# Mutating a minibinder against a PAS domain-containing protein

The target was a PAS domain-containing protein from Alphaproteobacteria.

Target sequence: MIADCDTNDIQLDTADASRGVFECQLYEYWQGIHPGDGRLPGRQHFDPIDLGTQHVHLLPHLWLVDVERQPLRFRLRLVGGNVHMTSPFARAGHYIDEFIDTAVRTETLHTSFARLVETRQPEFRRGHPRVPSNRRVRELSRLSLPLASDGSRVDMILNITTYAWKSANEVALKEAC

Starting binder sequence: DRAERLRAFRAAIRDYAEDYAVAHGLSPDNVTVDDEDDRFVVRVFDDDGDPVLMIALEWENDEFFPAR

This is the structural model for those sequences.
């Protein structure tokens, strides 16, 4: 599932981000913290120190949201440094609906998160940025993973976002236009 | 021991930032560390002074937050 997303849609143009390696590493970690018996892991099973000791390179790319209901909203709880630097609206305590483009024909981050909450399945997307971000970003990838404190009802979403950056020549050409 | 785990974690973050700088053709001197009682922030700057990597930990109930 995740490996298929790495190879099928869009080539990442970055020497530093292996094609979906960060996403696969987080996915494997998430699978490894399942309590067993078919239950989802919760926030109590996710230990950033333990993850960071194994895969320190993931830390700047991680972000967490809390799931609130009635109405369904997603509030940023933890935002990795590179996510924040690349998308300055991404600050702890803020809701993603404060910054989402509601364009009629584009799938939004909200709809992806809503589907994740309903299905209890990971969500993956790769494409052009759909939220305000650094204009030097050509493309981003996001893997979102459900967390449930009670093992069933999703109450938090663990995310990783990686970036493909425009080249220096590409940026210079666009700025001259 | 949580204190020992945290010290190892901070060391791993600093080492990664130095390796990141070198991998991107930058000096390890382009790495800054801000280590205070309630926060630990490591940044890598390019030669133009722009940040290219940031890892920030702020200590409140075992969670970390982006540095402002």
């Amino acid at each position: 599932m995740i490996a298929d997303c790495d190879t099928n849609d869009i080539q990442l143009d970055t020497a530093d981000a292996s094609r979906g390696v960060f996403e696969c590493q987080l996915y494997e970690y998430w699978q490894g913290i399942h309590p067993g018996d078919g239950r989802l892991p919760g926030r109590q099973h996710f230990d950033p120190i333990d993850l960071g000791t194994q895969h320190v390179h993931l830390l700047p790319h991680l972000w967490l949201v809390d799931v609130e209901r009635q109405p369904l909203r997603f509030r940023l709880r933890l935002v990795g440094g590179n996510v924040h630097m690349t998308s300055p609206f991404a600050r702890a305590g803020h809701y993603i609906d404060e910054f989402i483009d509601t364009a009629v024909r584009t799938e939004t981050l909200h709809t992806s998160f809503a589907r994740l909450v309903e299905t209890r399945q990971p969500e993956f997307r790769r494409g052009h940025p759909r939220v305000p971000s650094n204009r030097r970003v050509r493309e981003l990838s996001r893997l979102s993973l459900p967390l449930a404190s009670d093992g069933s009802r999703v109450d938090m979403i663990l995310n990783i976002t990686t970036y493909a950056w425009k080249s220096a020549n590409e940026v210079a050409l666009k700025e001259a236009c | 021991d949580r204190a020992e785990r945290l010290r190892a974690f901070r060391a791993a973050i600093r080492d990664y930032a130095e390796d990141y700088a070198v991998a991107h053709g930058l000096s390890p001197d382009n790495v800054t560390v801000d280590d205070e009682d309630d926060r630990f922030v490591v940044r890598v700057f390019d030669d133009d002074g722009d940040p290219v990597l940031m890892i920030a930990l702020e200590w409140e109930n075992d969670e970390f937050f982006p540095a402002r």

All structures and binding changes described here were predicted by computer, not measured.

## Design 1: position 67

The first mutation was A to Q at binder position 67. Honestly, the mutant looked like a step backward in predicted binding. Neither side chain made steady contact with the target from this loop position, so the contacts did not explain the loss. The starting binder remained the baseline.

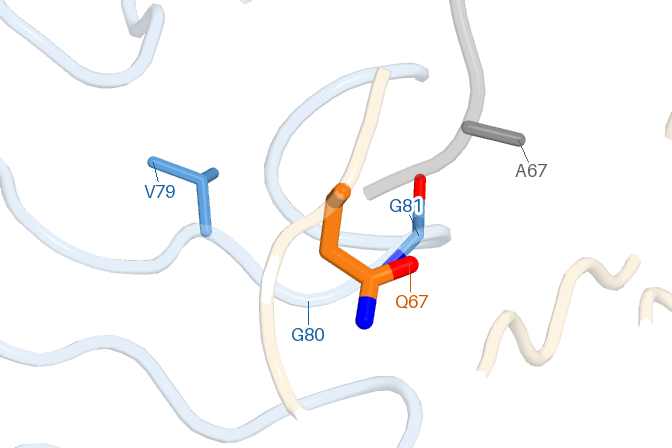
A to Q at position 67 near target V79, G80 and G81, with the old binder laid onto the new pose (old side chain gray, new one orange, target residues blue). Dashes in these pictures mark polar contacts in a single prediction; the text follows the consensus of the predictions, so the two can differ.

## Design 2: positions 64 and 66

The variant with F to I at position 64 and P to K at position 66 was predicted to leave the binder far less able to bind. In the baseline, F64 on strand 4 rested against target P48 and L78, and loop residue P66 against target V79. The variant could not be placed with confidence. Shrinking one hydrophobic side chain and adding a charge may have suited this nonpolar patch poorly, but neither mutation was tested alone. Both were dropped.

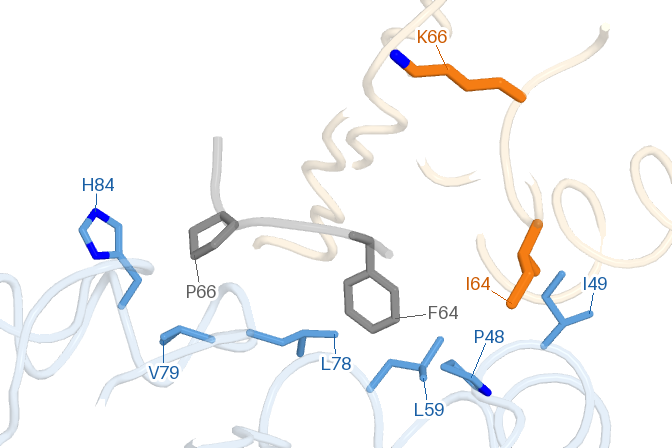
F to I at position 64 and P to K at position 66, laid onto the earlier pose near target P48, L78 and V79.

## Design 3: positions 9, 66 and 67

The expected effect of F to L at position 9, P to L at position 66 and A to T at position 67 was much stronger binding. On helix 1, L9 kept the packing that F9 had made with target I49 and G52, though not with L59. In the loop, L66 only grazed target V79 and G80, and T67 made no steady contact.

These contacts did not account for so large a gain. Replacing proline may have freed the loop backbone, but no single mutation could be credited. All three entered the baseline.

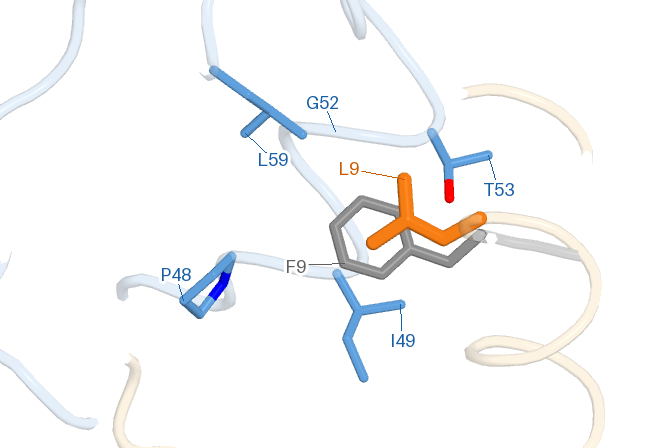
F to L at position 9, beside target I49, G52 and L59.

## Design 4: positions 6 and 66

When it came to L to Y at position 6 and L to F at position 66, predicted binding stayed about where it was. Y6 on helix 1 lay against target I49, as L6 had. F66 reached target P48, L59 and L78, while binder E63 lost a salt bridge to target R43. That loss may have offset the extra hydrophobic packing. Neither mutation was kept.

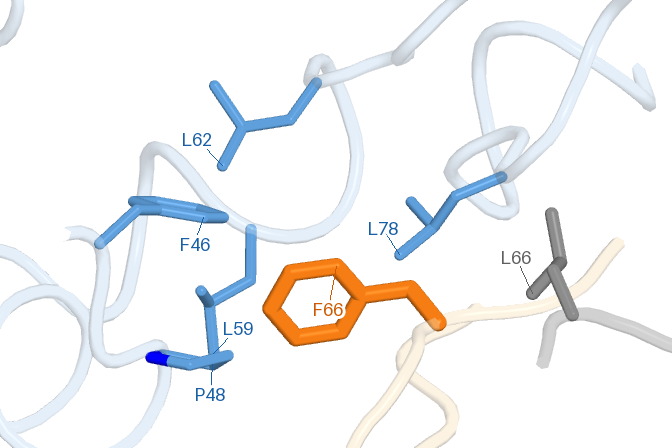
L to F at position 66 near target P48, L59 and L78, with the old binder laid onto the new pose.

## Design 5: positions 52 and 64

Modelling V to I at position 52 with F to L at position 64 suggested better binding. On strand 3, I52 kept the backbone hydrogen bond to target N82, a kind of bond that depends little on the side chain. On strand 4, L64 sat against target P48, as F64 had. With the partners unchanged, a subtly better fit was possible, but the contacts gave no clear reason. Both mutations joined the baseline.

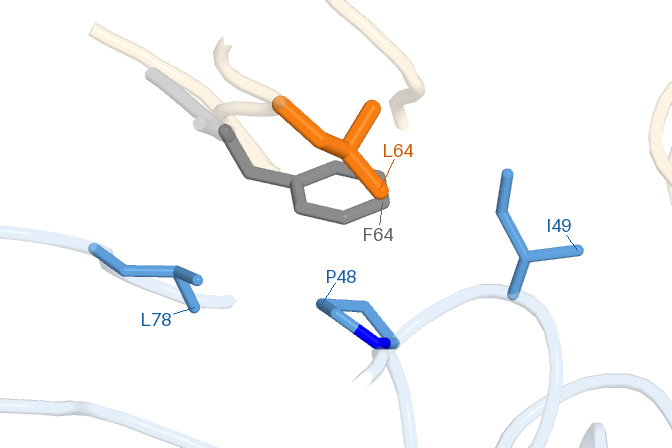
F to L at position 64, beside target P48, I49 and L78.

## Design 6: positions 5, 8 and 60

This design combined R to K at position 5, A to I at position 8 and E to S at position 60. Honestly, the prediction looked like a wash. On helix 1, R5 had formed a salt bridge with target D47 and leaned on target I49, whereas K5 paired with target D50, perhaps an even trade. Binder positions 8 and 60 had no steady target contact before or after. Elsewhere, L64 gained target I49 and L66 lost target G80. The baseline was unchanged.

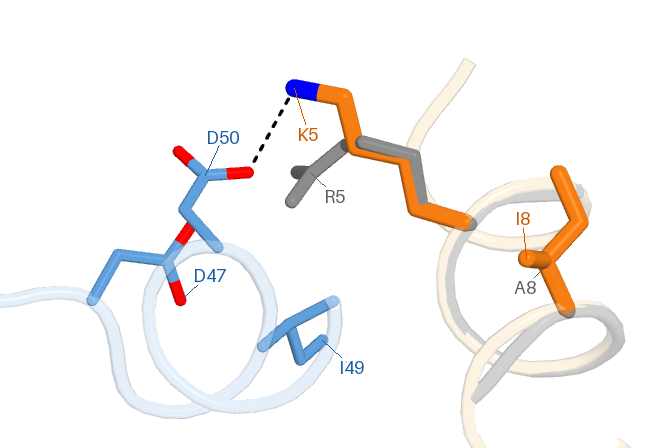
R to K at position 5 and A to I at position 8, with target D47, I49 and D50.

## Design 7: positions 12 and 13

The variant with A to L at position 12 and I to T at position 13 was expected to leave the binder about as able to bind as before. Both sites lay on helix 1. A12 had only brushed target V56, and the longer L12 packed against target T53. Meanwhile, the smaller, more polar T13 gave up most of I13's contact with target V56. The two effects may have cancelled, and neither mutation was carried forward.

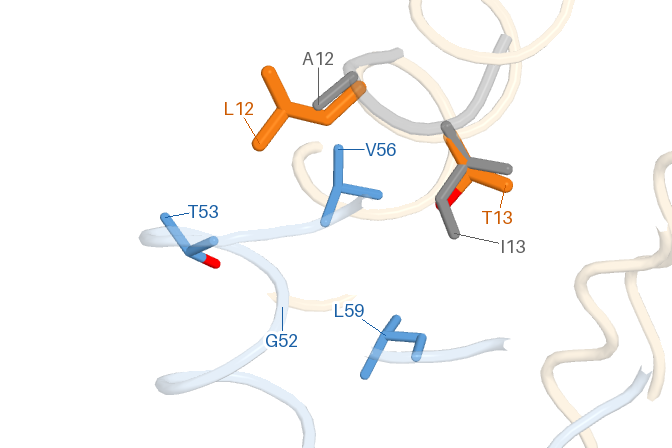
A to L at position 12 and I to T at position 13, near target T53 and V56.

## Design 8: position 51

The computed effect of P to A at position 51 was that binding became neither stronger nor weaker. The loop proline had rested on target M85, which alanine scarcely reached. Because this mutation came alone, it suggested that the proline's packing contributed little. The baseline kept P51.

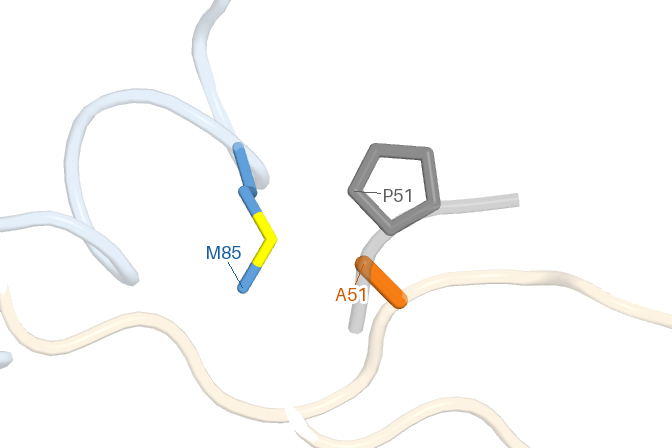
P to A at position 51, beside target M85.

## Design 9: positions 38 and 60

As for D to N at position 38 and E to S at position 60, modelled binding held roughly level. Each mutation removed a negative charge, one from a loop and one from strand 3. Neither site steadily touched the target in either form, which probably explained the indifference. Binder L64 again picked up target I49, without evident benefit. Both mutations were left behind.

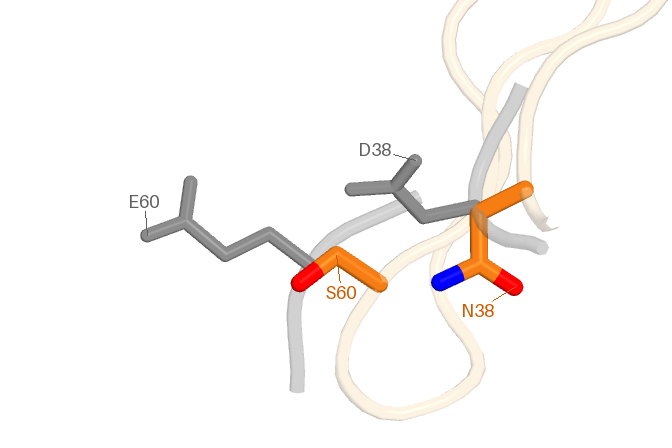
D to N at position 38 and E to S at position 60, with no target residue near enough to draw.

## Design 10: positions 6, 13 and 53

Modelling L to G at position 6, I to M at position 13 and L to D at position 53 suggested far poorer binding. In the baseline, L6, I13 and L53 had covered target I49, V56 and P60, respectively. No reliable arrangement emerged for the variant.

Glycine removes a side chain and tends to destabilize helices, while aspartate on strand 3 would have put a charge against a nonpolar ring. Either was a plausible cause, and methionine could also have contributed. All three were discarded.

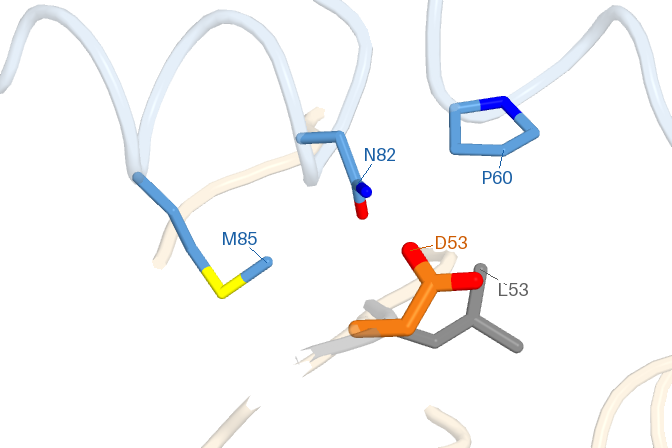
L to D at position 53, laid onto the earlier pose near target P60, N82 and M85.

## Design 11: positions 2, 51 and 66

Next came R to I at position 2, P to L at position 51 and L to F at position 66. Frankly, the mutant looked like a setback for predicted binding. On helix 1, R2 had touched target I49, but I2 had no steady partner. L51 still met target M85, although binder M54 no longer did.

In the baseline's model, L66 lay against target L59, L62, L78, V79 and G80. F66 exchanged the last two for target F46 and P48, and binder T67 took up target G80. The decline could not be assigned to one mutation, and the baseline stood.

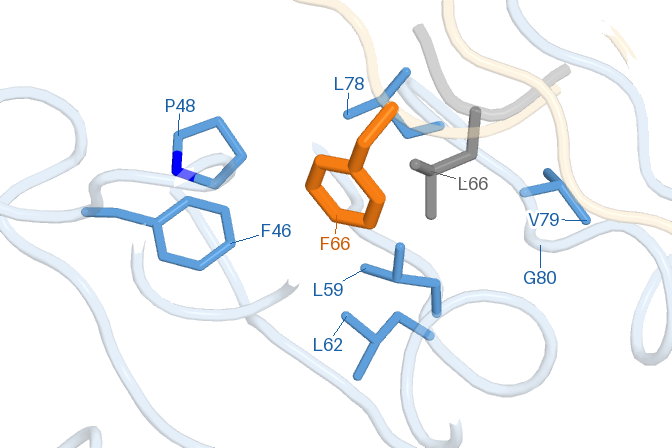
L to F at position 66, among target F46, P48, L59, L62, L78, V79 and G80.

## Design 12: positions 9, 13 and 63

The variant with L to Q at position 9, I to K at position 13 and E to N at position 63 was predicted to be much less able to bind. Q9 hydrogen-bonded to the backbone of target P48 and stayed on target G52, but lost target I49. K13 set a charged side chain against the nonpolar target V56. On strand 4, N63 hardly reached target R77, with which E63 had formed a salt bridge.

The whole binder also shifted. Its A12 gained target V56 and its L57 gained target L59 and L78, while L66 left target L62 and G80, and T67 lost a backbone hydrogen bond with target V79. A more polar helix face and the missing salt bridge may both have been costly. Nothing was kept.

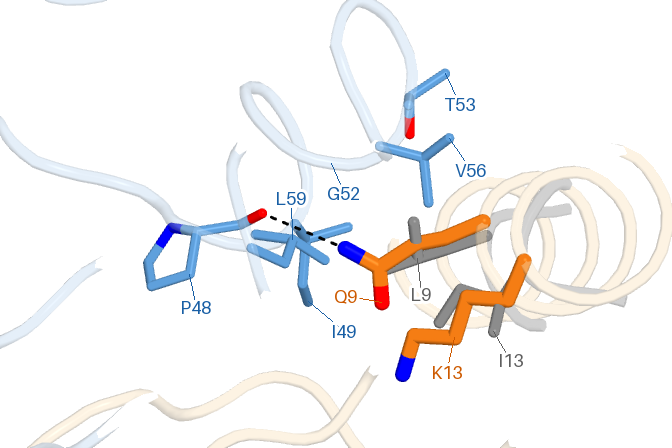
L to Q at position 9 and I to K at position 13, near target P48, I49, G52 and V56.

## Design 13: position 5

The expected effect of R to M at position 5 was stronger binding. M5 gave up the salt bridge to target D47 and packed against target I49 and D50. Elsewhere, A12 gained target V56, L64 gained target I49, and T67 traded packing against target V79 for a hydrogen bond to its backbone.

Both arginine and lysine had made salt bridges here, so a flexible, uncharged side chain beside target I49 seemed more useful than an ion pair, perhaps because water competes for exposed charges. M5 entered the baseline.

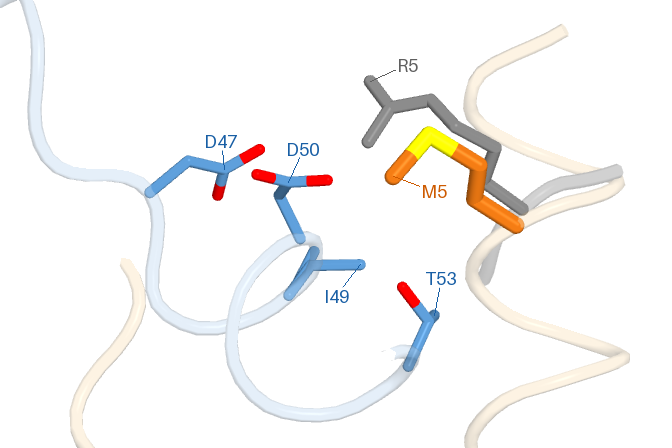
R to M at position 5, beside target D47, I49 and D50.

## Design 14: positions 13, 53 and 66

When it came to I to L at position 13, L to V at position 53 and L to F at position 66, predicted binding got far worse. I13 had contacted target V56, L53 target P60, and L66 target L78, V79 and G80. The variant's placement was too uncertain to give new contacts. All three replacements were hydrophobic, which suggested that shape mattered too, at one or more of these sites. The baseline was retained.

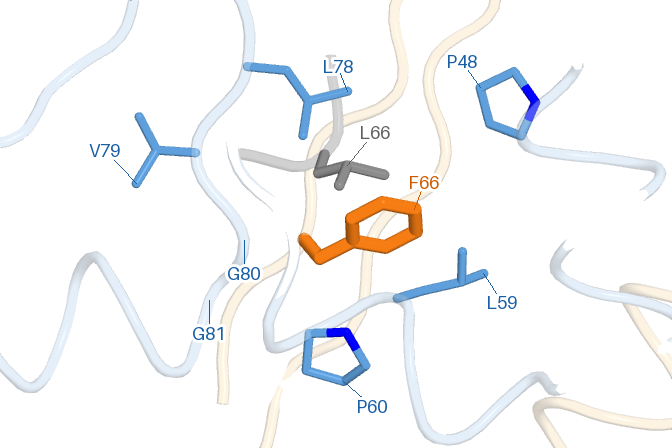
L to F at position 66, near target L78, V79 and G80.

## Design 15: positions 64 and 66

Modelling L to F at both positions 64 and 66 suggested poorer binding. F64 kept target P48 and I49 as partners, but F66 only skimmed target L78 and lost target V79 and G80. Between them, F65 moved from target A92 to L78. Binder E63 gained a salt bridge to target R43 and T67 packed against target V79, while on helix 1, L9 lost target L59 and A12 lost target V56. The two bulky rings may have eased the helix away from the target. Neither was kept.

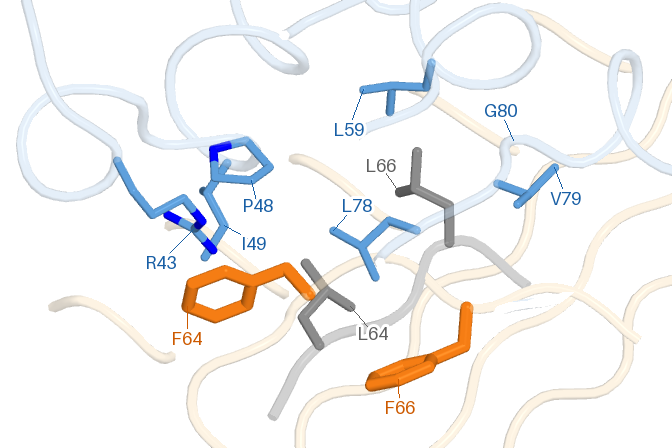
L to F at positions 64 and 66, near target P48, I49, L78 and V79.

## The final design and what the target wants

Design 13 was the best overall, with a confidently modelled interface and far better predicted binding than the start. Its new residues were M5, L9, I52, L64, L66 and T67.

Final binder sequence: DRAEMLRALRAAIRDYAEDYAVAHGLSPDNVTVDDEDDRFVVRVFDDDGDPILMIALEWENDELFLTR

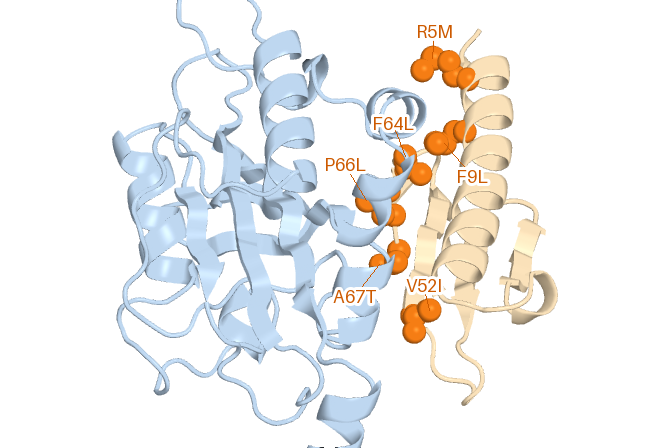
The whole final complex, with the target pale blue, the binder pale orange and side chains that differ from the start as orange spheres.

The predictions favored a largely nonpolar face on helix 1, with M5, L6 and L9 around target I49, and A12, I13 and Y16 against target V56. Methionine at position 5 was the only improvement traced to a single mutation.

On strand 3, they favored backbone hydrogen bonds from I52 and M54 to target N82, with hydrophobic L53 and I55 over target P60. Near the C terminus, the best design set L64 against target P48 and I49, and L66 against target L78 to G80, while T67 hydrogen-bonded to target V79. Salt bridges joined binder R2, D50 and E63 to target D47, R136 and R77, respectively.

The predictions argued against glutamine at binder position 67. Less certainly, because these were tested only in combinations, they disfavored charges at positions 13, 53 and 66, glycine at 6, glutamine at 9 and loss of the acid at 63. Phenylalanine at 66 never appeared in an improved design, even when it touched more of the target. Overall, the predictions favored medium-sized hydrophobic side chains that fitted the surface over added bulk.